# Side-chain edits in a minibinder against a DUF1795 domain-containing protein

A lone cysteine, with leucine, phenylalanine and valine close by, marked the site chosen on a DUF1795 domain-containing protein from a Planctomycetales bacterium. The site extended across several strands, their loops and a neighbouring helix.

Target sequence: MPAQYEKQELRFQYPDNWTLADEQWDEWPHVVSVQSPSGAFWTVHSYPPGSDPQALTQEVLQTLRQEYGDVDSDVVVEDLLGNQAVGYGMDFYCLDFVVSAQTLAVTIGNATLLFVYQAEMREFGDLLPVFRAMMFSVAQSLP

The binder was a helical protein of 70 residues.

Starting sequence: SQRAIFRRMVRLAREGDFESVREILEEIRKENPTLAAILLVLLTQYIYWEEKLNGRGNEIPDRLRRFFYR

A model of the two together, with the target as the first chain:
């Protein structure tokens, strides 16, 4: 049975065996993360109207490159219930782990959403449907 | 540099000095709230993986989570 999160403008369902982390800052951006039992992370950031989705995903990529250096990237596009989310798939090395990640951003109504999710490369494919289900859950909850 | 700041936050987190980490993140947040939010997520992940790699369990990651998250 899925767990449910609802605060302010964010509503979504997530696996009930994942651990939710809700950042304590009340100012923009509003940020909520969930972590799998295996240590994978899925995060949604919510921004006020007028934020630029492309600028947000570019900042994620730039931040990862500054911290981890050698980040392989490619463009990723996802349709979220008629809203086109665009961003990057990214692969990088963190400590001794090979990490796969995606970041996507989209404006739906008056909300601009930034998604960032990652897992060790060997489990990323298995977790991708779960990551996408959570993104769709956020999108479904917006007007 | 941003990399130097991130590595300092990693060192402070290892020592359990989360108040200093929060002060650093709050300074960054004044100029770039998006970057501060991304860096907190990256710090949380990095500490989790580092402790896992070194076989130290979840004490530090759990304390970090309780400090920064509700």
């Amino acid at each position: 049975m899925p767990a449910q999160y609802e605060k302010q403008e964010l509503r979504f369902q997530y696996p009930d065996n994942w651990t939710l982390a809700d950042e304590q800052w009340d100012e923009w951006p509003h940020v909520v993360s969930v972590q799998s039992p295996s240590g994978a992370f899925w995060t949604v950031h919510s921004y006020p109207p007028g934020s630029d989705p492309q600028a947000l995903t570019q900042e994620v990529l730039q931040t990862l490159r500054q911290e981890y250096g050698d980040v392989d990237s490619d463009v990723v596009v996802e349709d979220l219930l008629g809203n086109q989310a665009v961003g990057y798939g990214m692969d990088f090395y963190c400590l001794d782990f090979v990490v796969s990640a995606q970041t996507l951003a989209v404006t739906i109504g008056n909300a601009t959403l930034l998604f960032v999710y990652q897992a060790e490369m060997r489990e990323f494919g298995d977790l991708l449907p779960v990551f996408r289900a959570m993104m769709f859950s956020v999108a479904q909850s917006l007007p | 540099s941003q990399r130097a700041i991130f590595r300092r936050m990693v060192r402070l987190a290892r020592e359990g000095d989360f108040e200093s980490v929060r002060e650093i993140l709050e300074e960054i947040r004044k100029e770039n709230p998006t970057l501060a939010a991304i860096l907190l997520v990256l710090l949380t992940q990095y500490i989790y993986w580092e402790e896992k790699l070194n076989g130290r369990g979840n004490e530090i990651p759990d304390r970090l989570r309780r400090f920064f998250y509700r």

All structures and outcomes below were computed, and none was confirmed by experiment. Each step applied its edits to the best binder so far, called the current lead, and was judged against it.

## 1. Position 46

Tyrosine 46 to arginine was predicted to be affinity-reducing. On binder helix 3, Tyr46 had rested against target Tyr68, Cys94 and Leu95, whereas arginine only grazed them. This largely nonpolar patch probably suited a ring better than a flexible, charged chain. The edit was dropped.

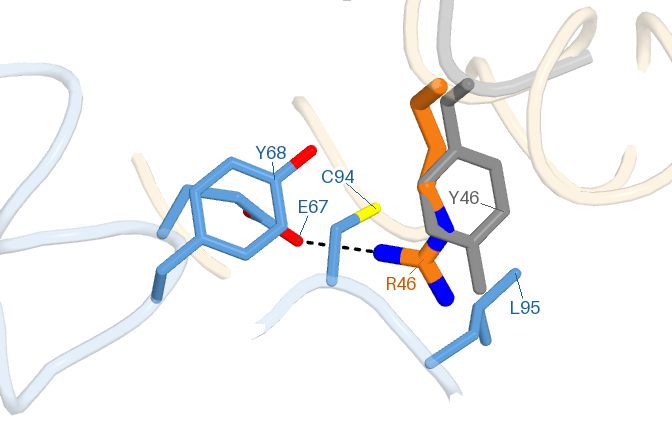
Tyrosine 46 to arginine near target Tyr68, Cys94 and Leu95, with the old side chain gray, the new one orange and target residues blue. Throughout, dashed lines are the polar contacts of just the one model drawn; the text goes by what most predictions agree on, which may be fewer bonds.

## 2. Positions 29 and 45

In this model, arginine 29 to isoleucine with glutamine 45 to lysine appeared to leave the binder far worse at binding. Arg29, on helix 2, had touched target Trp25 and hydrogen-bonded to the backbone of Glu27 and Trp28. Binder Gln45 had met target Phe41 and hydrogen-bonded to Gln118. The discarded variant could not be placed reliably, so its contacts and each edit's share remained unknown.

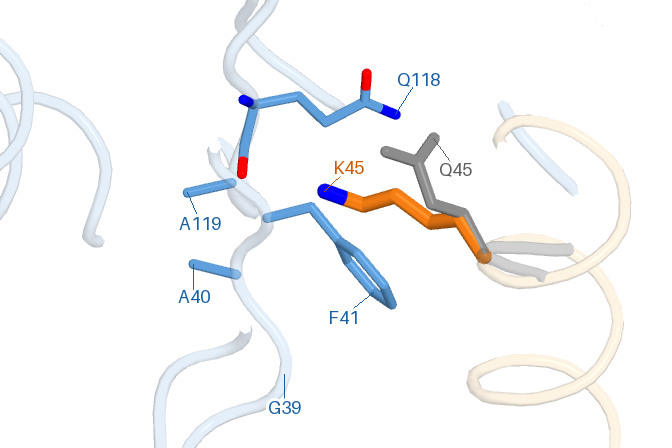
Glutamine 45 to lysine, overlaid on the earlier design's pose, near target Phe41 and Gln118.

## 3. Positions 2 and 3

Glutamine 2 to arginine with arginine 3 to isoleucine gave a binder predicted to be looser than the current lead. On helix 1, Arg2 traded a hydrogen bond to target Glu67 for one to Thr63 and a salt bridge with Glu59, while binder Ile3 settled against target Gln66. These gains did not explain the decline, although the binder's distant Arg70 lost polar contacts. Neither edit was kept.

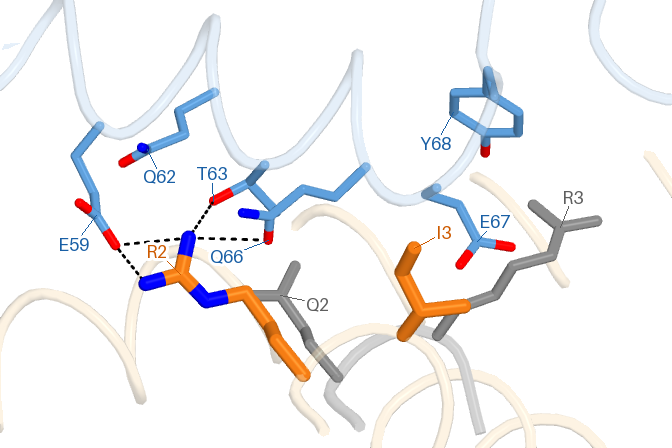
Glutamine 2 to arginine and arginine 3 to isoleucine beside target Glu59, Thr63, Gln66 and Glu67.

## 4. Position 49

The net result of tryptophan 49 to serine was poorer predicted binding. From helix 3, Trp49 had spanned target Cys94, Phe97 and Val99; serine reached only Phe97. The small polar group presumably left this hydrophobic surface poorly covered, and tryptophan stayed.

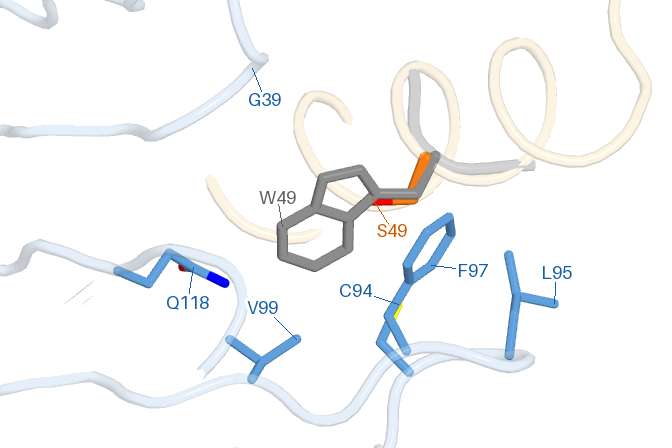
Tryptophan 49 to serine facing target Cys94, Phe97 and Val99.

## 5. Position 70

Arginine 70 to glutamate was predicted to be strongly affinity-reducing and was rejected. The binder's terminal arginine had hydrogen-bonded to the target backbone from Asp22 to Gln24 and formed a salt bridge with Asp26. Glutamate held no stable contact, plausibly because this acidic stretch repelled it.

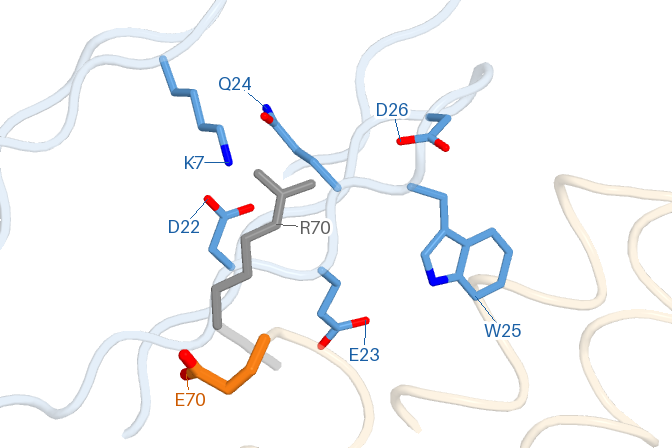
Arginine 70 to glutamate near target Lys7 and Asp22 through Asp26.

## 6. Position 38

In the model, isoleucine 38 to valine appeared to weaken binding. Ile38, on binder helix 3, had lain against Glu59, Val60 and Thr63 of the target helix. Valine, one carbon smaller, retained only Thr63, suggesting that the extra reach mattered. Isoleucine was retained.

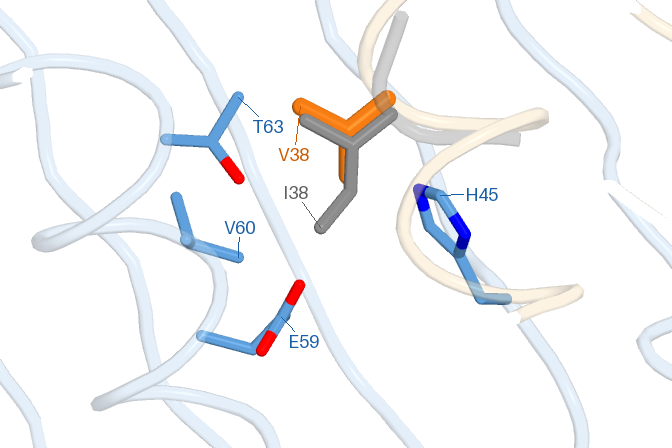
Isoleucine 38 to valine beside target Glu59, Val60 and Thr63.

## 7. Positions 41 and 46

Valine 41 to aspartate with tyrosine 46 to arginine gave predicted binding on par with the current lead, which stood. Where Val41 had scarcely reached the target, aspartate hydrogen-bonded to target His45, despite the nearby negative charge of Glu23. Binder Arg46 again made little contact. Since that edit alone had been unfavorable in step 1, Asp41 may have compensated.

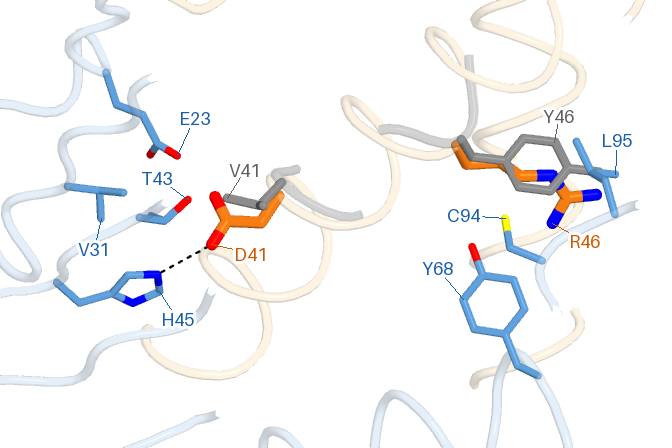
Valine 41 to aspartate and tyrosine 46 to arginine with target Glu23, His45, Tyr68 and Leu95.

## 8. Positions 35 and 50

On balance, leucine 35 to isoleucine with glutamate 50 to glutamine left predicted binding about the same. These helix 3 positions loosened their contacts with target Thr63 and Leu95, respectively. New packing of binder Pro33 on target Pro29, and of binder Leu39 on target Thr63, may have offset this. Neither edit was adopted.

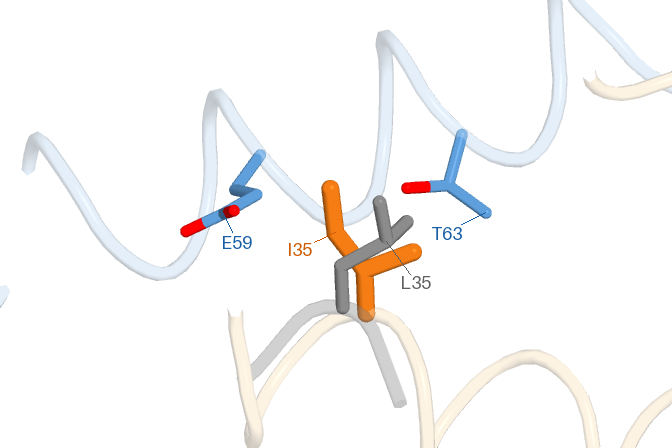
Leucine 35 to isoleucine near target Glu59 and Thr63.

## 9. Positions 53 and 61

Leucine 53 to arginine with proline 61 to phenylalanine was predicted to be affinity-enhancing, and both entered the current lead. Arg53 preserved contacts with target Asp96 and Phe97, reached Leu95 and formed a salt bridge with Asp96. On binder helix 4, where proline had made no lasting contact, Phe61 lay against target Gln35 and Phe41. Charge pairing, added aromatic surface or both could have been responsible.

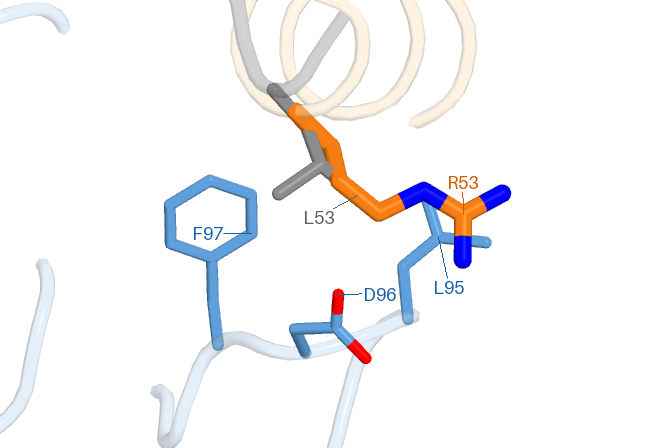
Leucine 53 to arginine beside target Leu95, Asp96 and Phe97.

## 10. Position 45

As modelled, glutamine 45 to isoleucine left binding neither better nor worse, and it was not kept. Isoleucine still met target Phe41 and Gln118 but could not hydrogen-bond to the latter. That bond therefore seemed dispensable when packing was preserved, although polar contacts also shifted elsewhere.

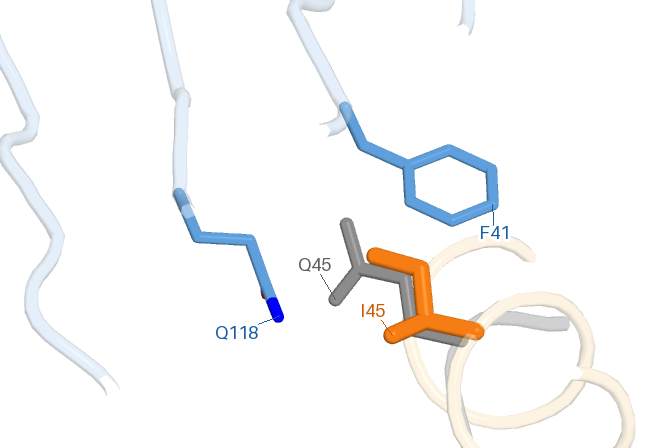
Glutamine 45 to isoleucine facing target Phe41 and Gln118.

## 11. Positions 52 and 69

Lysine 52 to arginine with tyrosine 69 to leucine was expected to bind more loosely than the current lead. Arg52 kept the salt bridge to target Glu120 and bonded to the backbone of Ser38, but lay near the target's positive Arg122. In the binder's tail, Leu69 lost tyrosine's contacts with target Glu23 and Gln24. Either repulsion or a loosened tail could explain the result, and both edits were dropped.

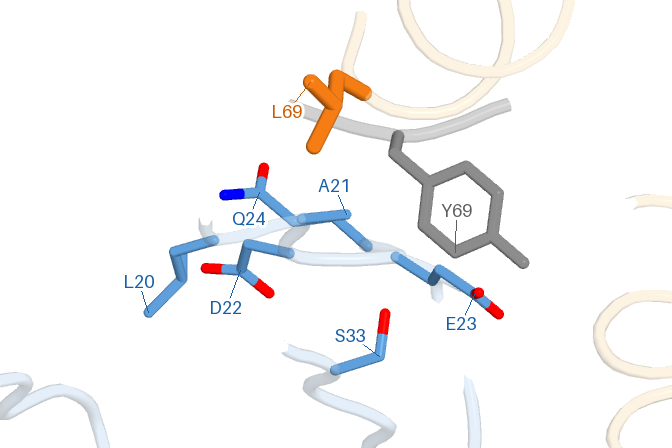
Tyrosine 69 to leucine along target Ala21 through Gln24.

## 12. Positions 35 and 68

The net result of leucine 35 to aspartate with phenylalanine 68 to threonine was far poorer predicted binding. Asp35 exchanged packing on target Thr63 for hydrogen bonds, but brought a negative charge beside target Glu59. Binder Thr68 lost the backbone pairing that phenylalanine had made with target Gln24. Both changes were plausible liabilities, and neither was retained.

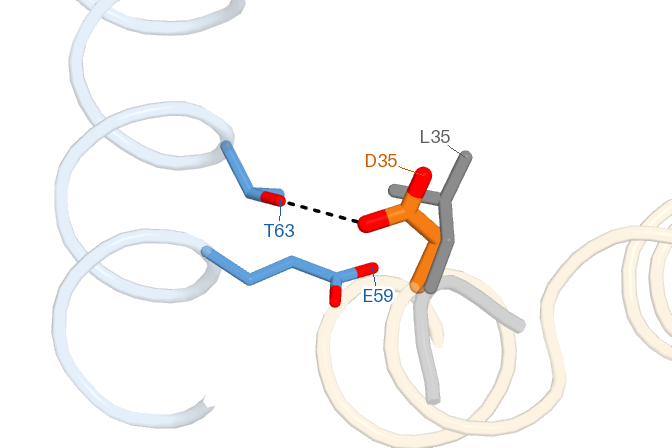
Leucine 35 to aspartate near target Glu59 and Thr63.

## 13. Position 48

Tyrosine 48 to tryptophan was computed to be affinity-enhancing and joined the current lead. From helix 3, both rings contacted target Gly39 and Phe41. The broader indole probably covered more of the surface left open by glycine's lack of a side chain. Binder Arg70 also regained a hydrogen bond to the backbone of target Gln24.

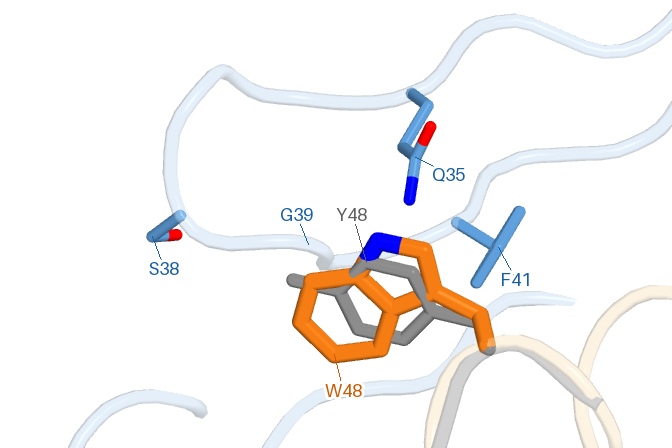
Tyrosine 48 to tryptophan beside target Gly39 and Phe41.

## 14. Positions 52 and 70

In this model, lysine 52 to tyrosine with arginine 70 to methionine appeared to worsen binding. Tyr52 still touched target Phe97 but forfeited the salt bridge with Glu120. Binder Met70 kept only a backbone hydrogen bond to target Gln24, losing the pairing with Asp22. Each edit removed a positive charge near acidic target residues, a likely cost, and both were discarded.

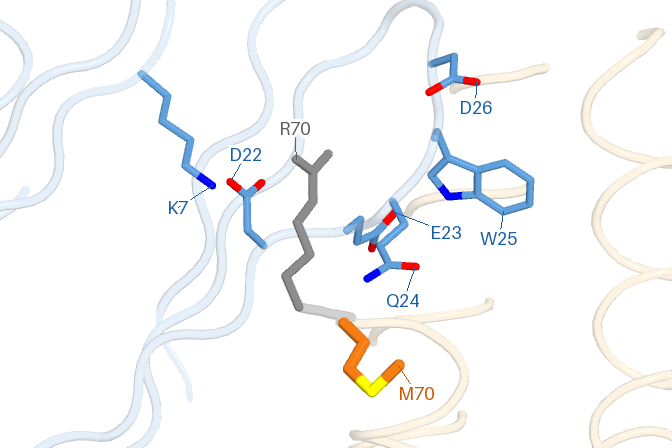
Arginine 70 to methionine near target Asp22, Gln24 and Asp26.

## 15. Positions 29 and 61

Arginine 29 to isoleucine with phenylalanine 61 to methionine gave a binder predicted to be looser than the current lead, which was kept. Ile29 touched target Glu27 and Trp28 but gave up arginine's polar bonds to Glu27 and its contact with Trp25. Binder Met61 only brushed target Gln35 and Phe41, where the ring had rested. The two losses could not be separated.

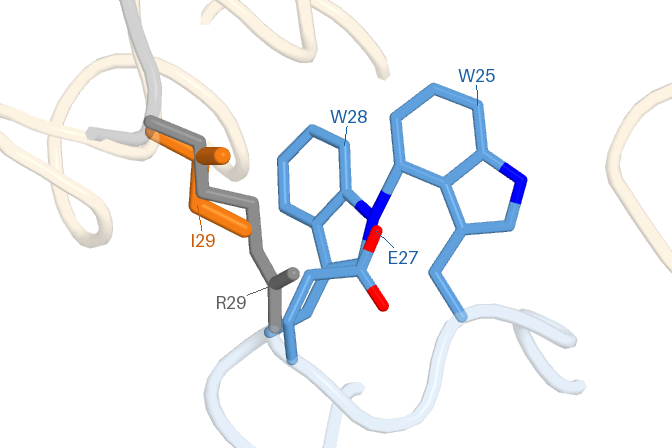
Arginine 29 to isoleucine beside target Trp25, Glu27 and Trp28.

## 16. Positions 41 and 49

Overall, valine 41 to aspartate with tryptophan 49 to tyrosine improved predicted binding, and both were carried forward. Asp41 again replaced a marginal contact with a hydrogen bond to target His45, still close to Glu23. Binder Tyr49 preserved tryptophan's packing on target Cys94, Phe97, Val99 and Glu120, and added a hydrogen bond to Gln118. Both new bonds may have helped, but neither edit was tested alone.

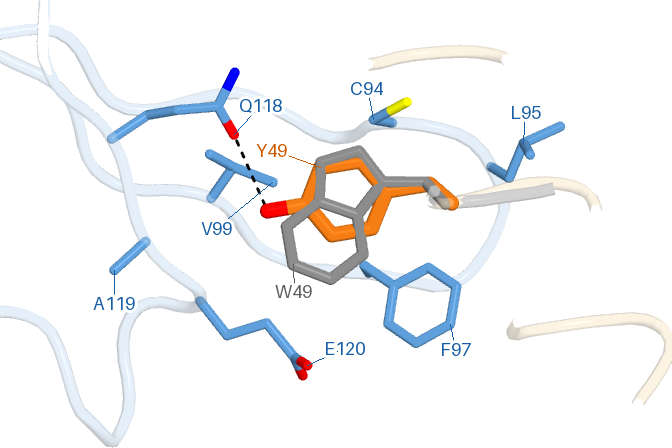
Tryptophan 49 to tyrosine among target Cys94, Phe97, Val99 and Gln118.

## 17. Positions 3 and 61

Arginine 3 to lysine with phenylalanine 61 to tyrosine was predicted to be affinity-neutral and was not adopted. Binder position 3 remained at the fringe of target Gln66 and Glu67. Binder Tyr61 kept the ring's packing and added a hydrogen bond to target Gln35, while binder Gln45 lost its bond to target Gln118. Either ring seemed acceptable here.

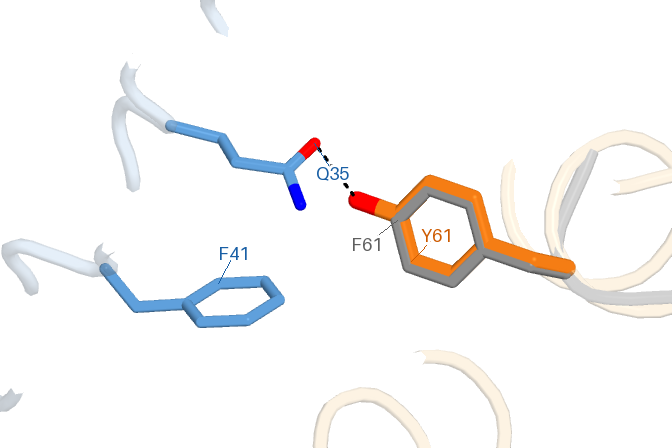
Phenylalanine 61 to tyrosine facing target Gln35 and Phe41.

## 18. Positions 2 and 52

As modelled, glutamine 2 to histidine with lysine 52 to asparagine left the binder far worse at binding. His2 still touched target Gln66 but lost the hydrogen bonds to Gln66 and Glu67. Binder Asn52, shorter than lysine and uncharged, lost both target Phe97 and the Glu120 salt bridge. Losses at two separate parts of the site may have added up, and the pair was rejected.

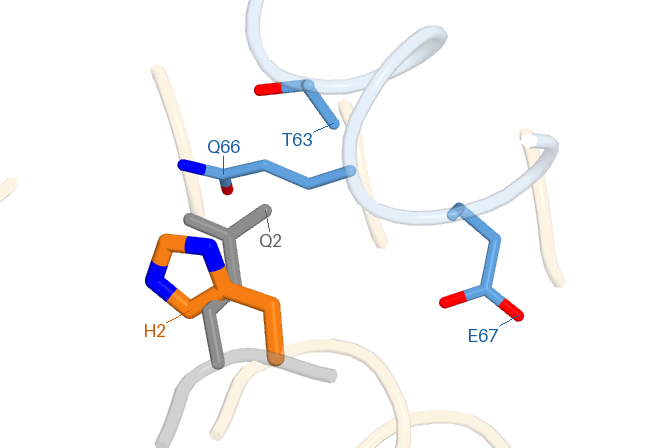
Glutamine 2 to histidine near target Thr63, Gln66 and Glu67.

## 19. Positions 35 and 53

Leucine 35 to methionine with arginine 53 to valine was expected to bind more loosely than the current lead and was dropped. Met35 shifted from target Thr63 to Glu59. Binder Val53 retained target Asp96 and Phe97 but no longer reached Leu95. Arginine's salt bridge to Asp96 was already absent from the current lead, so altered packing or weaker general charge attraction seemed likelier causes.

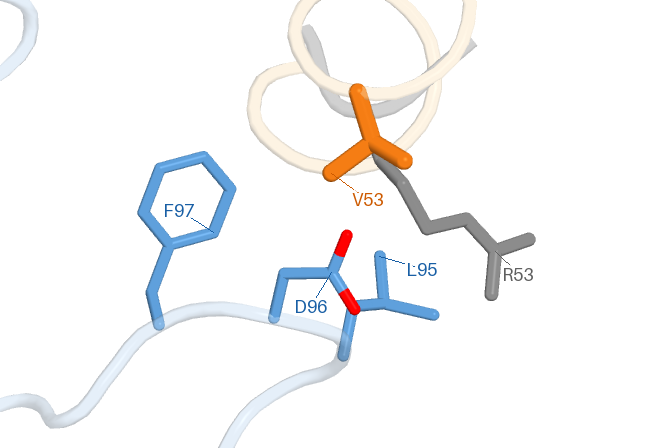
Arginine 53 to valine beside target Leu95, Asp96 and Phe97.

## The final design and what the predictions favored

The best design emerged at step 16 and combined valine 41 to aspartate, tyrosine 48 to tryptophan, tryptophan 49 to tyrosine, leucine 53 to arginine and proline 61 to phenylalanine. It was predicted to bind far better than the start, with a confidently modelled interface.

Final sequence: SQRAIFRRMVRLAREGDFESVREILEEIRKENPTLAAILLDLLTQYIWYEEKRNGRGNEIFDRLRRFFYR

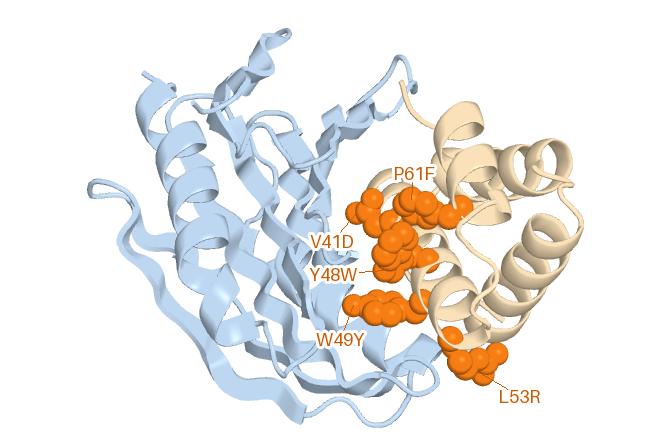
The final complex, with the target pale blue, the binder pale orange and side chains that differ from the start as orange spheres.

Binder helix 3 carried most of the interface. The predictions favored aromatic residues at positions 46, 48 and 49, with tryptophan over target Gly39 and Phe41 and tyrosines around Cys94. Against the target helix they favored isoleucine at binder position 38, alongside a branched nonpolar residue at 35. Position 45 accepted glutamine or isoleucine. Paired edits gave less direct support for aspartate at 41, facing target His45, and a ring at binder position 61.

Around this core, the predictions favored long, positive side chains at binder positions 29, 52, 53 and 70, near acidic target residues, although only Arg70 was tested alone. They also favored preserving the hydrogen bonds of binder Gln2 and the tail's backbone pairing with target Asp22 and Gln24. The changes they argued against were shrinking the side chain at binder position 38, removing the ring at 46 or 49, stripping the peripheral positive charges, and placing an acidic residue at 70 or, less certainly, at 35.